The target is crAss001_48 related protein from Limosilactobacillus, and the binder is a nanobody.

Target sequence: MPIHETLNKFITGIKSGKYQLVASEFSDSQGSLEFNFTVDVLSRADLLERLKKEYQDLTNWCDRLVDFVLTSEFGRLSPEERDVLFNQYDAMSVYQKILRKRIEMTRKRLNEE
Starting binder sequence: EVQLVESGGGLVQAGGSLRLSCAASGRTFGIIVMGWFRQAPGKERTFVARIDYENNKLYYADSVKGRFTISRDNAKNTVYLQMNSLKPEDTAIYYCAALQRLSIGKLAVYWGQGTQVTVSS

Folding the sequences together gives this model.
Amino acid sequence: MPIHETLNKFITGIKSGKYQLVASEFSDSQGSLEFNFTVDVLSRADLLERLKKEYQDLTNWCDRLVDFVLTSEFGRLSPEERDVLFNQYDAMSVYQKILRKRIEMTRKRLNEE
Amino acid sequence: EVQLVESGGGLVQAGGSLRLSCAASGRTFGIIVMGWFRQAPGKERTFVARIDYENNKLYYADSVKGRFTISRDNAKNTVYLQMNSLKPEDTAIYYCAALQRLSIGKLAVYWGQGTQVTVSS
């Protein structure tokens, strides 16, 4: 593989999040420049597990917010405070639906391997 | 605007069963959660059970798990609470609640008038 194609693949992987840069070294010795990069390659299985955990955590937060909205304490909040929590719940619900779809798509691609 | 009407409460002996109903009427489009709460004399209102309509997940208070079942009738905007193996500590006014999404970022909470459940020993 030509060097410029290797560099493009590396840069593209960093920008896309496929590679996570965990170390870099630069040295200048005897007229040579050395650049050493250590990256973690995020597998599709690793992505799936990260998405599942994020979805689970978000689901727990959504459940706790619904529980709170249905309490006497919520009813004692100002109208403005209640509206903010309603907006928060709605945003979290949309995010939850998106995460569910991303999990489904990632599973499907794993099955194609 | 949504109105909630509970029914099915009454007097029953310990070990008995009751089925509560909550009918939602009015502008019921956008209801995303319905549930049951109860208030014993001198106590705060506490959670009993709820159903989340989008994913059909069911939630129960620990004190009622295995004895109470929440369900819905899709055709009538009605939720039910089947209460089995009733105990004197289940005595309370049972309230229905609904959470409705009116638009993005705008929700409303509704409460019914309550129905009395009394469990005699």
């Amino acid at each position: 593989m030509p060097i410029h194609e290797t560099l493009n693949k590396f840069i593209t992987g960093i920008k896309s999040g496929k590679y996570q840069l965990v170390a870099s070294e630069f040295s200048d010795s005897q007229g040579s420049l050395e650049f050493n990069f250590t990256v973690d390659v995020l597998s599709r299985a690793d992505l799936l597990e990260r998405l599942k955990k994020e979805y689970q955590d978000l689901t727990n937060w959504c459940d706790r917010l619904v529980d709170f909205v249905l309490t006497s304490e919520f009813g004692r909040l100002s109208p403005e405070e209640r509206d903010v929590l309603f907006n928060q719940y709605d945003a979290m619900s949309v995010y939850q639906k998106i995460l569910r779809k991303r999990i489904e798509m990632t599973r499907k691609r794993l099955n194609e391997e | 605007e949504v109105q909630l009407v509970e029914s099915g409460g009454g007097l029953v002996q310990a070990g008995g069963s009751l089925r509560l109903s909550c009918a939602a009427s009015g502008r019921t489009f956008g209801i995303i959660v319905m549930g049951w709460f109860r208030q014993a004399p001198g106590k705060e209102r506490t959670f009993v059970a709820r159903i989340d309509y989008e994913n059909n997940k069911l939630y129960y208070a620990d004190s009622v798990k295995g004895r109470f079942t929440i369900s819905r009738d899709n055709a009538k905007n009605t939720v039910y609470l089947q209460m089995n193996s009733l105990k004197p500590e289940d005595t309370a006014i049972y309230y229905c609640a609904a959470l409705q999404r009116l638009s993005i970022g705008k929700l409303a909470v509704y409460w019914g008038q309550g129905t009395q459940v009394t469990v005699s020993s």

Nothing here was measured: the structures are models, and each binding effect is a prediction made by scoring the modelled interface.

The first mutant carried three substitutions in the binder: arginine 50 to lysine and glutamate 54 to aspartate, both in CDR2, and glycine 105 to tyrosine in CDR3 (residues are counted straight along the chain). The starting design served as the working design, but the model gave it no dependable placement on the target, so the old contacts cannot be stated. The mutant was a poorer predicted binder. It had no reliable placement either, and since both CDR2 changes kept their charge, the cause stays open.

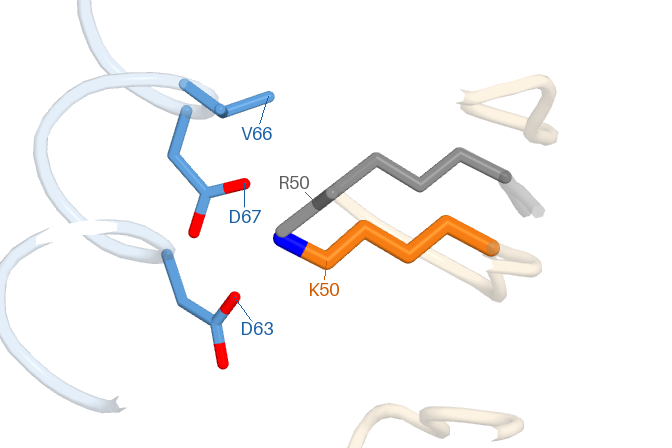
Close-up of arginine 50 to lysine with target residues Asp63, Val66 and Asp67; the old side chain is gray, the new one orange and the target's residues blue. Throughout, dashed lines are the polar contacts of just the one model drawn; only those that persist from model to model count as bonds in the text.

The next mutant changed only arginine 50, to serine. What the arginine touched was still unknown. Against the working design, this was a poorer predicted binder. No trustworthy contacts emerged, but serine is short and uncharged, so the loss of a long, positive side chain is a plausible reason.

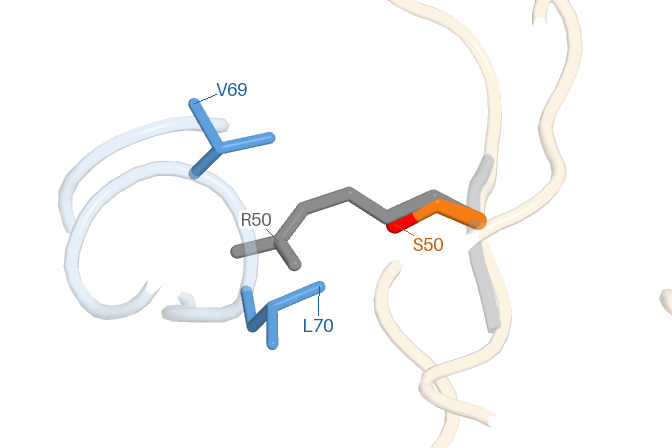
Close-up of arginine 50 to serine, with the old binder laid onto the new pose and target residues Val69 and Leu70 drawn.

Three substitutions then went in together: arginine 50 to tyrosine, glutamate 54 to tryptophan and glycine 105 to histidine. None of the three original residues had a contact that could be relied on. A poorer predicted binder resulted, again without a clear placement. Both CDR2 changes swapped a charge for an aromatic ring, which may have hurt, though the trio cannot be separated.

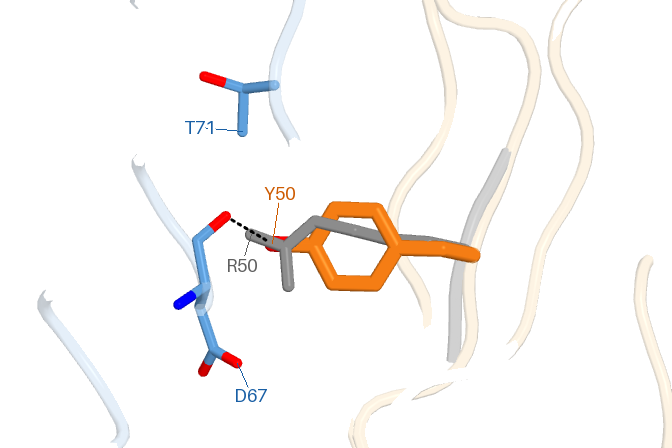
Close-up of arginine 50 to tyrosine, with the old binder laid onto the new pose and target residues Asp67 and Thr71 drawn.

Attention moved to the greasy residues of CDR3, with leucine 99 to threonine, leucine 107 to glycine and valine 109 to phenylalanine. Their roles in the working design were unresolved. The predictions made this mutant a poorer binder. Its contacts were unresolved too; two of the changes removed hydrophobic surface, a possible but unproven cause.

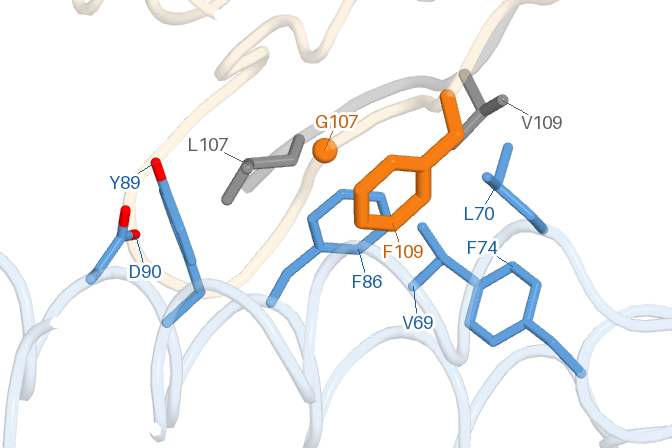
Close-up of valine 109 to phenylalanine and leucine 107 to glycine with target residues Val69, Leu70, Phe74, Phe86, Tyr89 and Asp90.

Leucine 107 was next changed alone, to arginine. Its surroundings in the working design were still uncertain. This single substitution gave a poorer predicted binder. With no dependable contacts to consult, the best guess is that the position missed leucine's greasy surface.

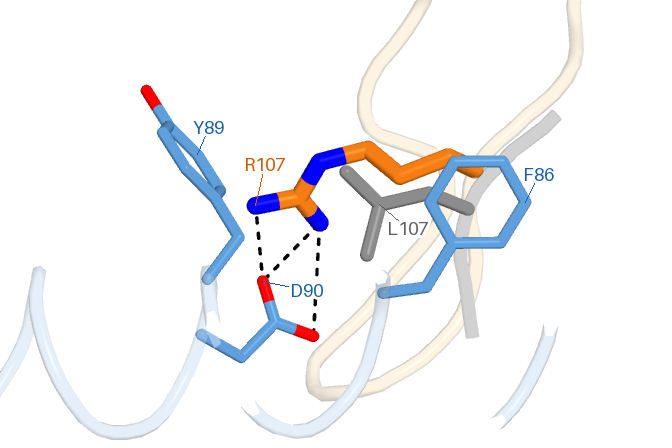
Close-up of leucine 107 to arginine with target residues Phe86, Tyr89 and Asp90.

Another mutant combined methionine 34 to valine in CDR1 with arginine 101 to glutamate and valine 109 to isoleucine in CDR3. No old contacts could be assigned. It too was a poorer predicted binder than the working design. The new interface was equally unclear, but reversing the charge at 101 was the most drastic of the three changes and may have mattered most.

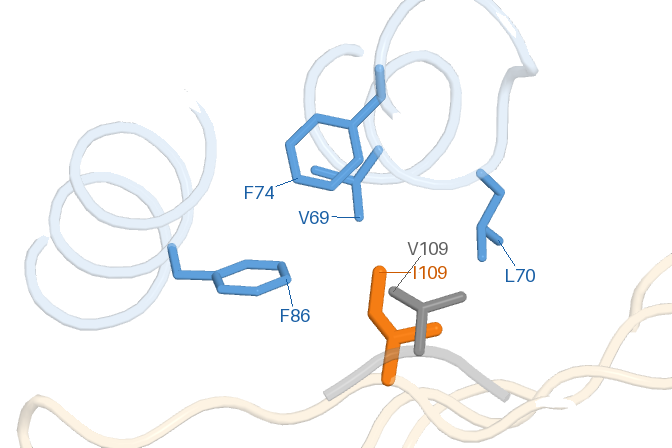
Close-up of valine 109 to isoleucine with target residues Val69, Leu70, Phe74 and Phe86.

Arginine 50 was then replaced by phenylalanine, with nothing else altered. The arginine's partners were not yet known. The outcome was a poorer predicted binder. No firm contacts appeared, but as with serine, the positive charge was gone, and a large ring did not make up for it.

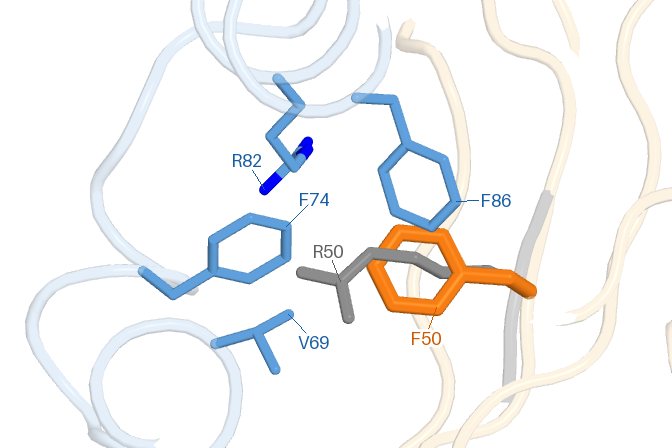
Close-up of arginine 50 to phenylalanine, with the old binder laid onto the new pose and target residues Val69, Phe74, Arg82 and Phe86 drawn.

Leucine 99 to methionine was a gentler, single substitution in CDR3. The leucine's contacts were not resolved. In the predictions this mutant was neither a better nor a poorer binder, and the working design stayed as it was. The placement remained uncertain; the two side chains are both hydrophobic and similar in size, which probably explains the small effect.

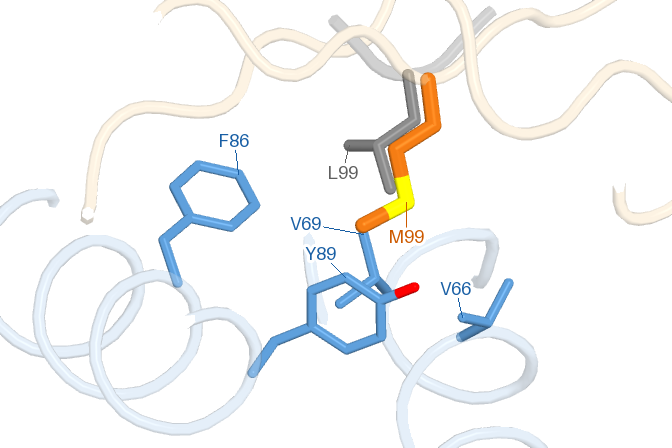
Close-up of leucine 99 to methionine with target residues Val66, Val69, Phe86 and Tyr89.

One mutant joined tyrosine 59 to lysine, at the end of CDR2, with glycine 105 to tyrosine and leucine 107 to arginine. Contacts for the old residues were lacking. Its predicted binding was poorer than the working design's. Arginine 107 had already been unfavorable alone and may have contributed here, but the shares of the other two cannot be told.

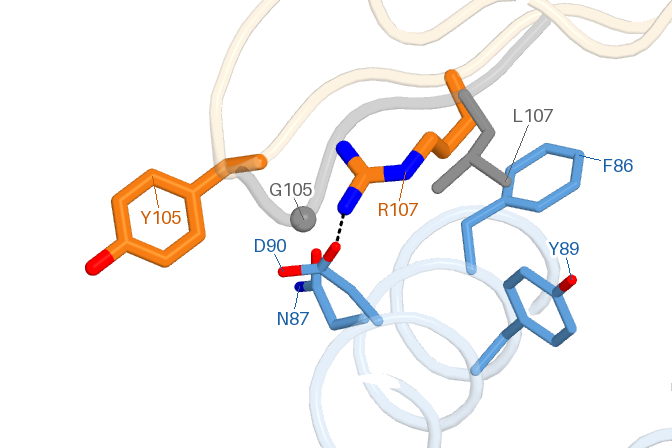
Close-up of leucine 107 to arginine and glycine 105 to tyrosine with target residues Phe86, Asn87, Tyr89 and Asp90.

Valine 109 was changed by itself to tryptophan, a far larger side chain. What the valine touched was undetermined. This, too, was a poorer predicted binder. No reliable interface was modelled, but crowding is a reasonable suspicion where a small residue gave way to such a bulky one.

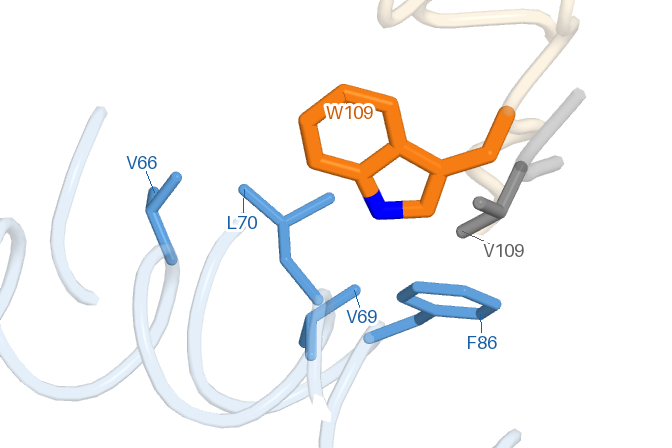
Close-up of valine 109 to tryptophan with target residues Val66, Val69, Leu70 and Phe86.

A CDR3 triple followed: isoleucine 104 to phenylalanine, glycine 105 to aspartate and leucine 107 to serine. The old loop's contacts were still unsettled. Predicted binding was again poorer. The new loop had no dependable contacts; a small, polar serine in place of leucine 107 may have cost hydrophobic surface, though the other changes could share the blame.

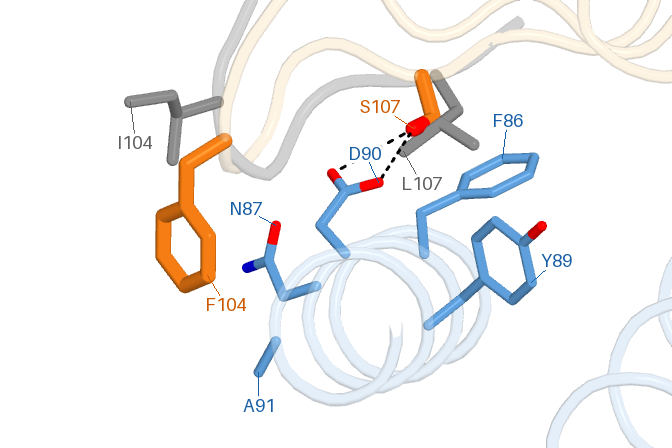
Close-up of leucine 107 to serine and isoleucine 104 to phenylalanine with target residues Phe86, Asn87, Tyr89, Asp90 and Ala91.

Leucine 107 to valine kept the position hydrophobic and was tested alone. The leucine's neighbors on the target were not firmly placed. Even this mild substitution made a poorer predicted binder. Without contacts to judge by, valine's smaller size is the likeliest reason.

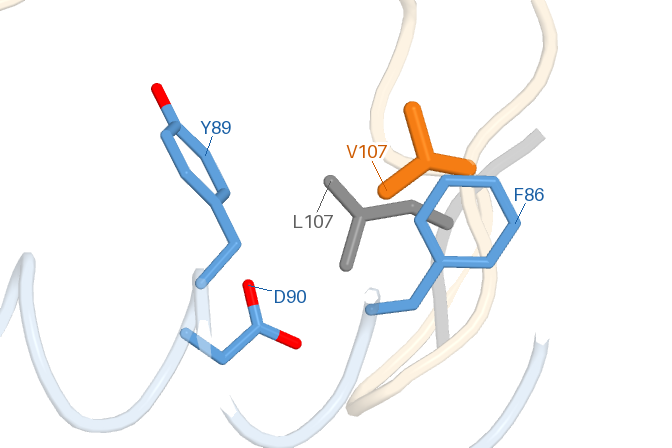
Close-up of leucine 107 to valine with target residues Phe86, Tyr89 and Asp90.

The same position was then given an aromatic side chain, leucine 107 to tyrosine, again as the only change. The leucine still had no contacts that could be named. This mutant was a far better predicted binder and became the working design. The model now offered a usable placement, in which tyrosine 107 packed against the target's Phe86, Tyr89 and Asp90 and formed a hydrogen bond with Asp90. Tyrosine probably suited this spot because it pairs a broad ring with a polar hydroxyl, and leucine has only the greasy part.

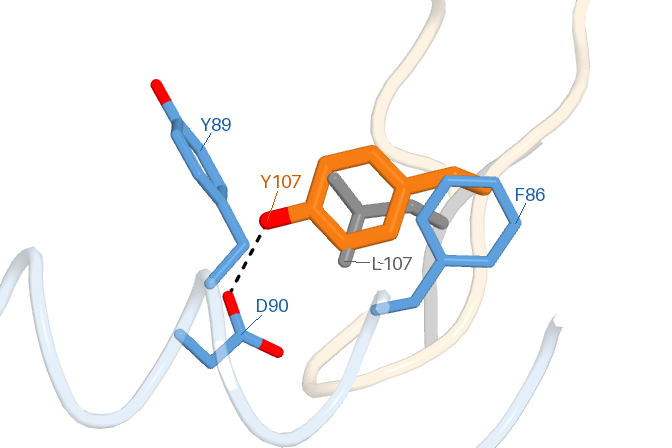
Close-up of leucine 107 to tyrosine with target residues Phe86, Tyr89 and Asp90.

With contacts now visible, the next mutant changed valine 33 in CDR1 to tyrosine, tyrosine 59 to arginine and serine 103 in CDR3 to valine. Valine 33 had packed on the target's Val66, tyrosine 59 had packed on and hydrogen-bonded to Asp63, and serine 103 had only grazed Asp90. The combination was a poorer predicted binder. Yet tyrosine 33 kept the Val66 contact and added a hydrogen bond to Tyr89, while arginine 59 still packed on Asp63 and gained a salt bridge with Asp67. It lost the hydrogen bond to Asp63, and valine 103 made no lasting contact. The binder's aspartate 52 was also no longer crowded against the like-charged Asp63. These contacts do not explain the decline.

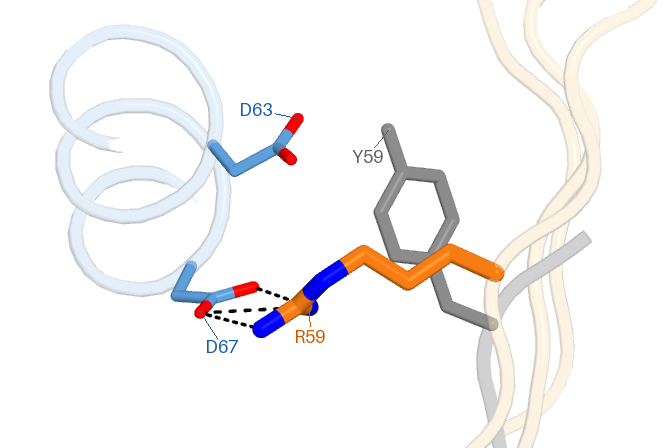
Close-up of tyrosine 59 to arginine with target residues Asp63 and Asp67.

Three substitutions came next at positions in contact with the target: arginine 50 to asparagine, tyrosine 59 to glycine and tyrosine 107 to tryptophan. In the working design, arginine 50 formed salt bridges with Asp63 and Asp67 and packed on Val66. Tyrosine 59 packed on and hydrogen-bonded to Asp63, and tyrosine 107 held Phe86, Tyr89 and Asp90 as before. This was a far poorer predicted binder, and the dependable placement vanished. Losing the positive charge at 50 is one likely factor, but the damage cannot be divided among the three.

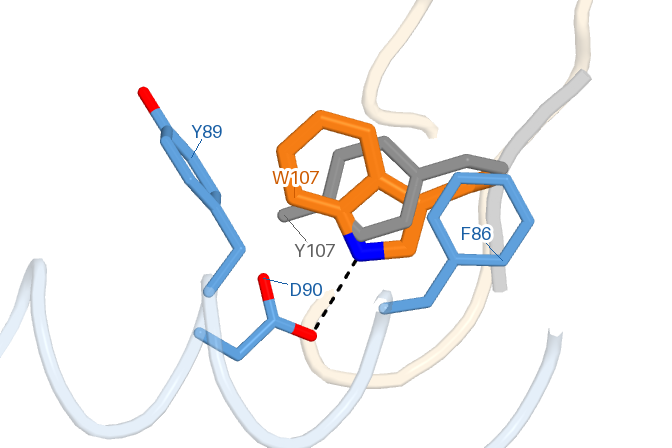
Close-up of tyrosine 107 to tryptophan with target residues Phe86, Tyr89 and Asp90.

Starting again from the tyrosine 107 design, another mutant combined arginine 50 to lysine, aspartate 52 to tyrosine in CDR2 and glycine 105 to arginine in CDR3. Arginine 50 had its two salt bridges and the Val66 contact, aspartate 52 sat close to the like-charged Asp63, and the backbone of glycine 105 hydrogen-bonded to Asp90. Together the changes gave a far better predicted binder, which became the working design. Lysine 50 kept both salt bridges without packing on Val66. Tyrosine 52 packed on Asp63 and Val66 and hydrogen-bonded to Asp63, and arginine 105 packed on Asn87 and Asp90. Valine 33 lost its Val66 contact, and tyrosine 59 its hydrogen bond to Asp63. Replacing a repelling negative charge with a tyrosine probably helped, although no variant isolated it.

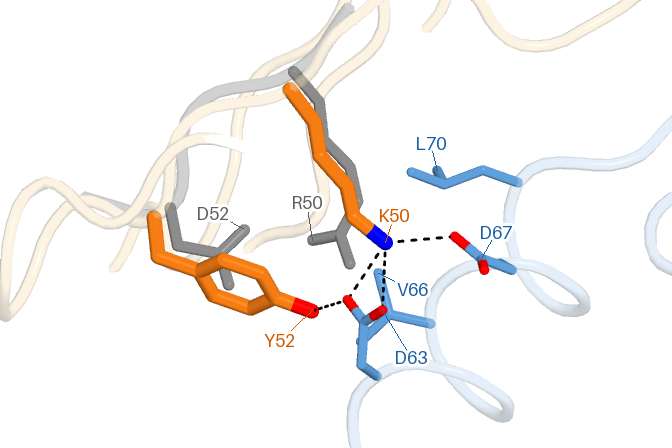
Close-up of arginine 50 to lysine and aspartate 52 to tyrosine with target residues Asp63, Val66, Asp67 and Leu70.

From that design, tyrosine 52 was changed to glutamate, tyrosine 59 to tryptophan and valine 109 to phenylalanine. Tyrosine 52 had its contacts with Asp63 and Val66, tyrosine 59 packed on Asp63, and valine 109 lightly touched Val69, Leu70, Phe74 and Phe86. The mutant proved a far poorer predicted binder, with no reliable placement left. Glutamate 52 would put a negative charge back near Asp63, a likely part of the problem, but the other two changes may also have contributed.

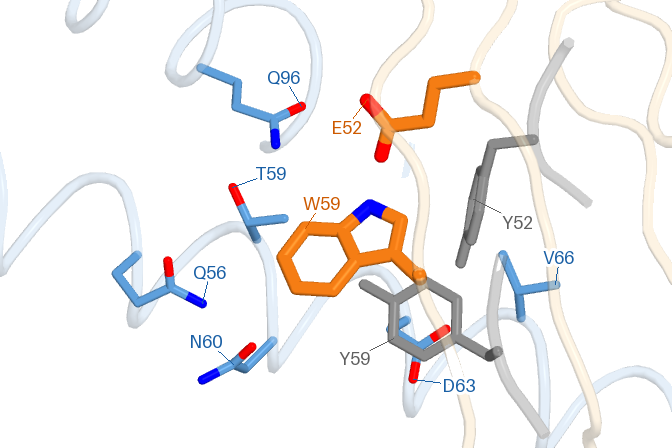
Close-up of tyrosine 52 to glutamate and tyrosine 59 to tryptophan with target residues Gln56, Thr59, Asn60, Asp63, Val66 and Gln96.

A further CDR3 mutant carried leucine 99 to valine, arginine 105 to histidine and valine 109 to isoleucine. Leucine 99 had lightly touched Val66, Val69 and Phe86, arginine 105 packed on Asn87 and Asp90, and valine 109 had its light contacts with Val69, Leu70, Phe74 and Phe86. Measured against the working design, it was a poorer predicted binder. Histidine 105 still packed on Asn87 and Asp90 and added hydrogen bonds to both, plus one from its backbone to Asp90. Valine 99 packed on Leu70, isoleucine 109 on Val69 and Phe74, and the unchanged isoleucine 32 on Tyr89. The contacts, if anything richer, do not account for the result.

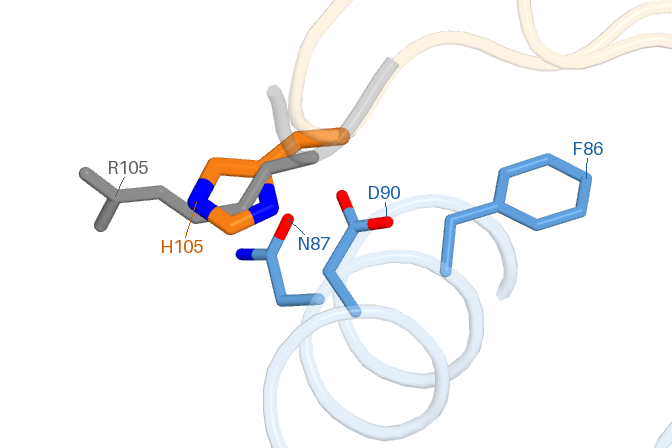
Close-up of arginine 105 to histidine with target residues Phe86, Asn87 and Asp90.

The best design overall was therefore the one with lysine 50, tyrosine 52, arginine 105 and tyrosine 107, a far better predicted binder than the start. Its modelled interface deserves only moderate confidence.

Final binder sequence: EVQLVESGGGLVQAGGSLRLSCAASGRTFGIIVMGWFRQAPGKERTFVAKIYYENNKLYYADSVKGRFTISRDNAKNTVYLQMNSLKPEDTAIYYCAALQRLSIRKYAVYWGQGTQVTVSS

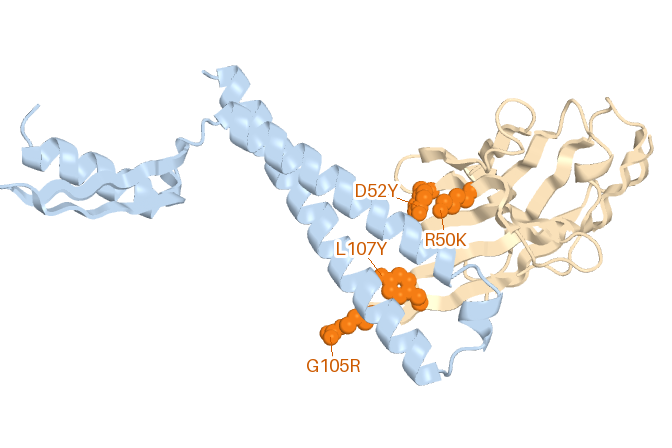
The whole final complex, with the target in pale blue, the binder in pale orange and the side chains that differ from the start as orange spheres.

The predictions favor a binder that meets this target's acidic, partly greasy helical surface with positive charge and tyrosine. The clearest lesson is at position 107, where tyrosine reaches Phe86, Tyr89 and Asp90: leucine, valine and arginine were each poorer in direct comparisons, while glycine, serine and tryptophan failed only in company. Position 50 favors a long, positive side chain facing Asp63 and Asp67. Serine and phenylalanine were poorer there on their own, whereas lysine appeared in both a poorer and a far better combination, so its edge over arginine is unproven.

At position 52, tyrosine looks preferable to an acid beside Asp63, and at 105, arginine fits near Asn87 and Asp90, but both arrived in one combined mutant. Tyrosine 59 is worth keeping against Asp63, since every mutant that replaced it was poorer, though never by that change alone. The same caution applies to glutamate 54 and arginine 101, which in the final model form salt bridges with the target's Arg100 and Asp90.

Around Leu70, the binder's phenylalanine 37 and tryptophan 111 supply untested hydrophobic packing. Nearby, valine 109 is best left small, as tryptophan alone was poorer, and leucine 99 tolerated methionine. Above all, the predictions advise against adding negative charge near Asp63 or Asp90, removing the positive charge at 50, or giving up the tyrosine at 107.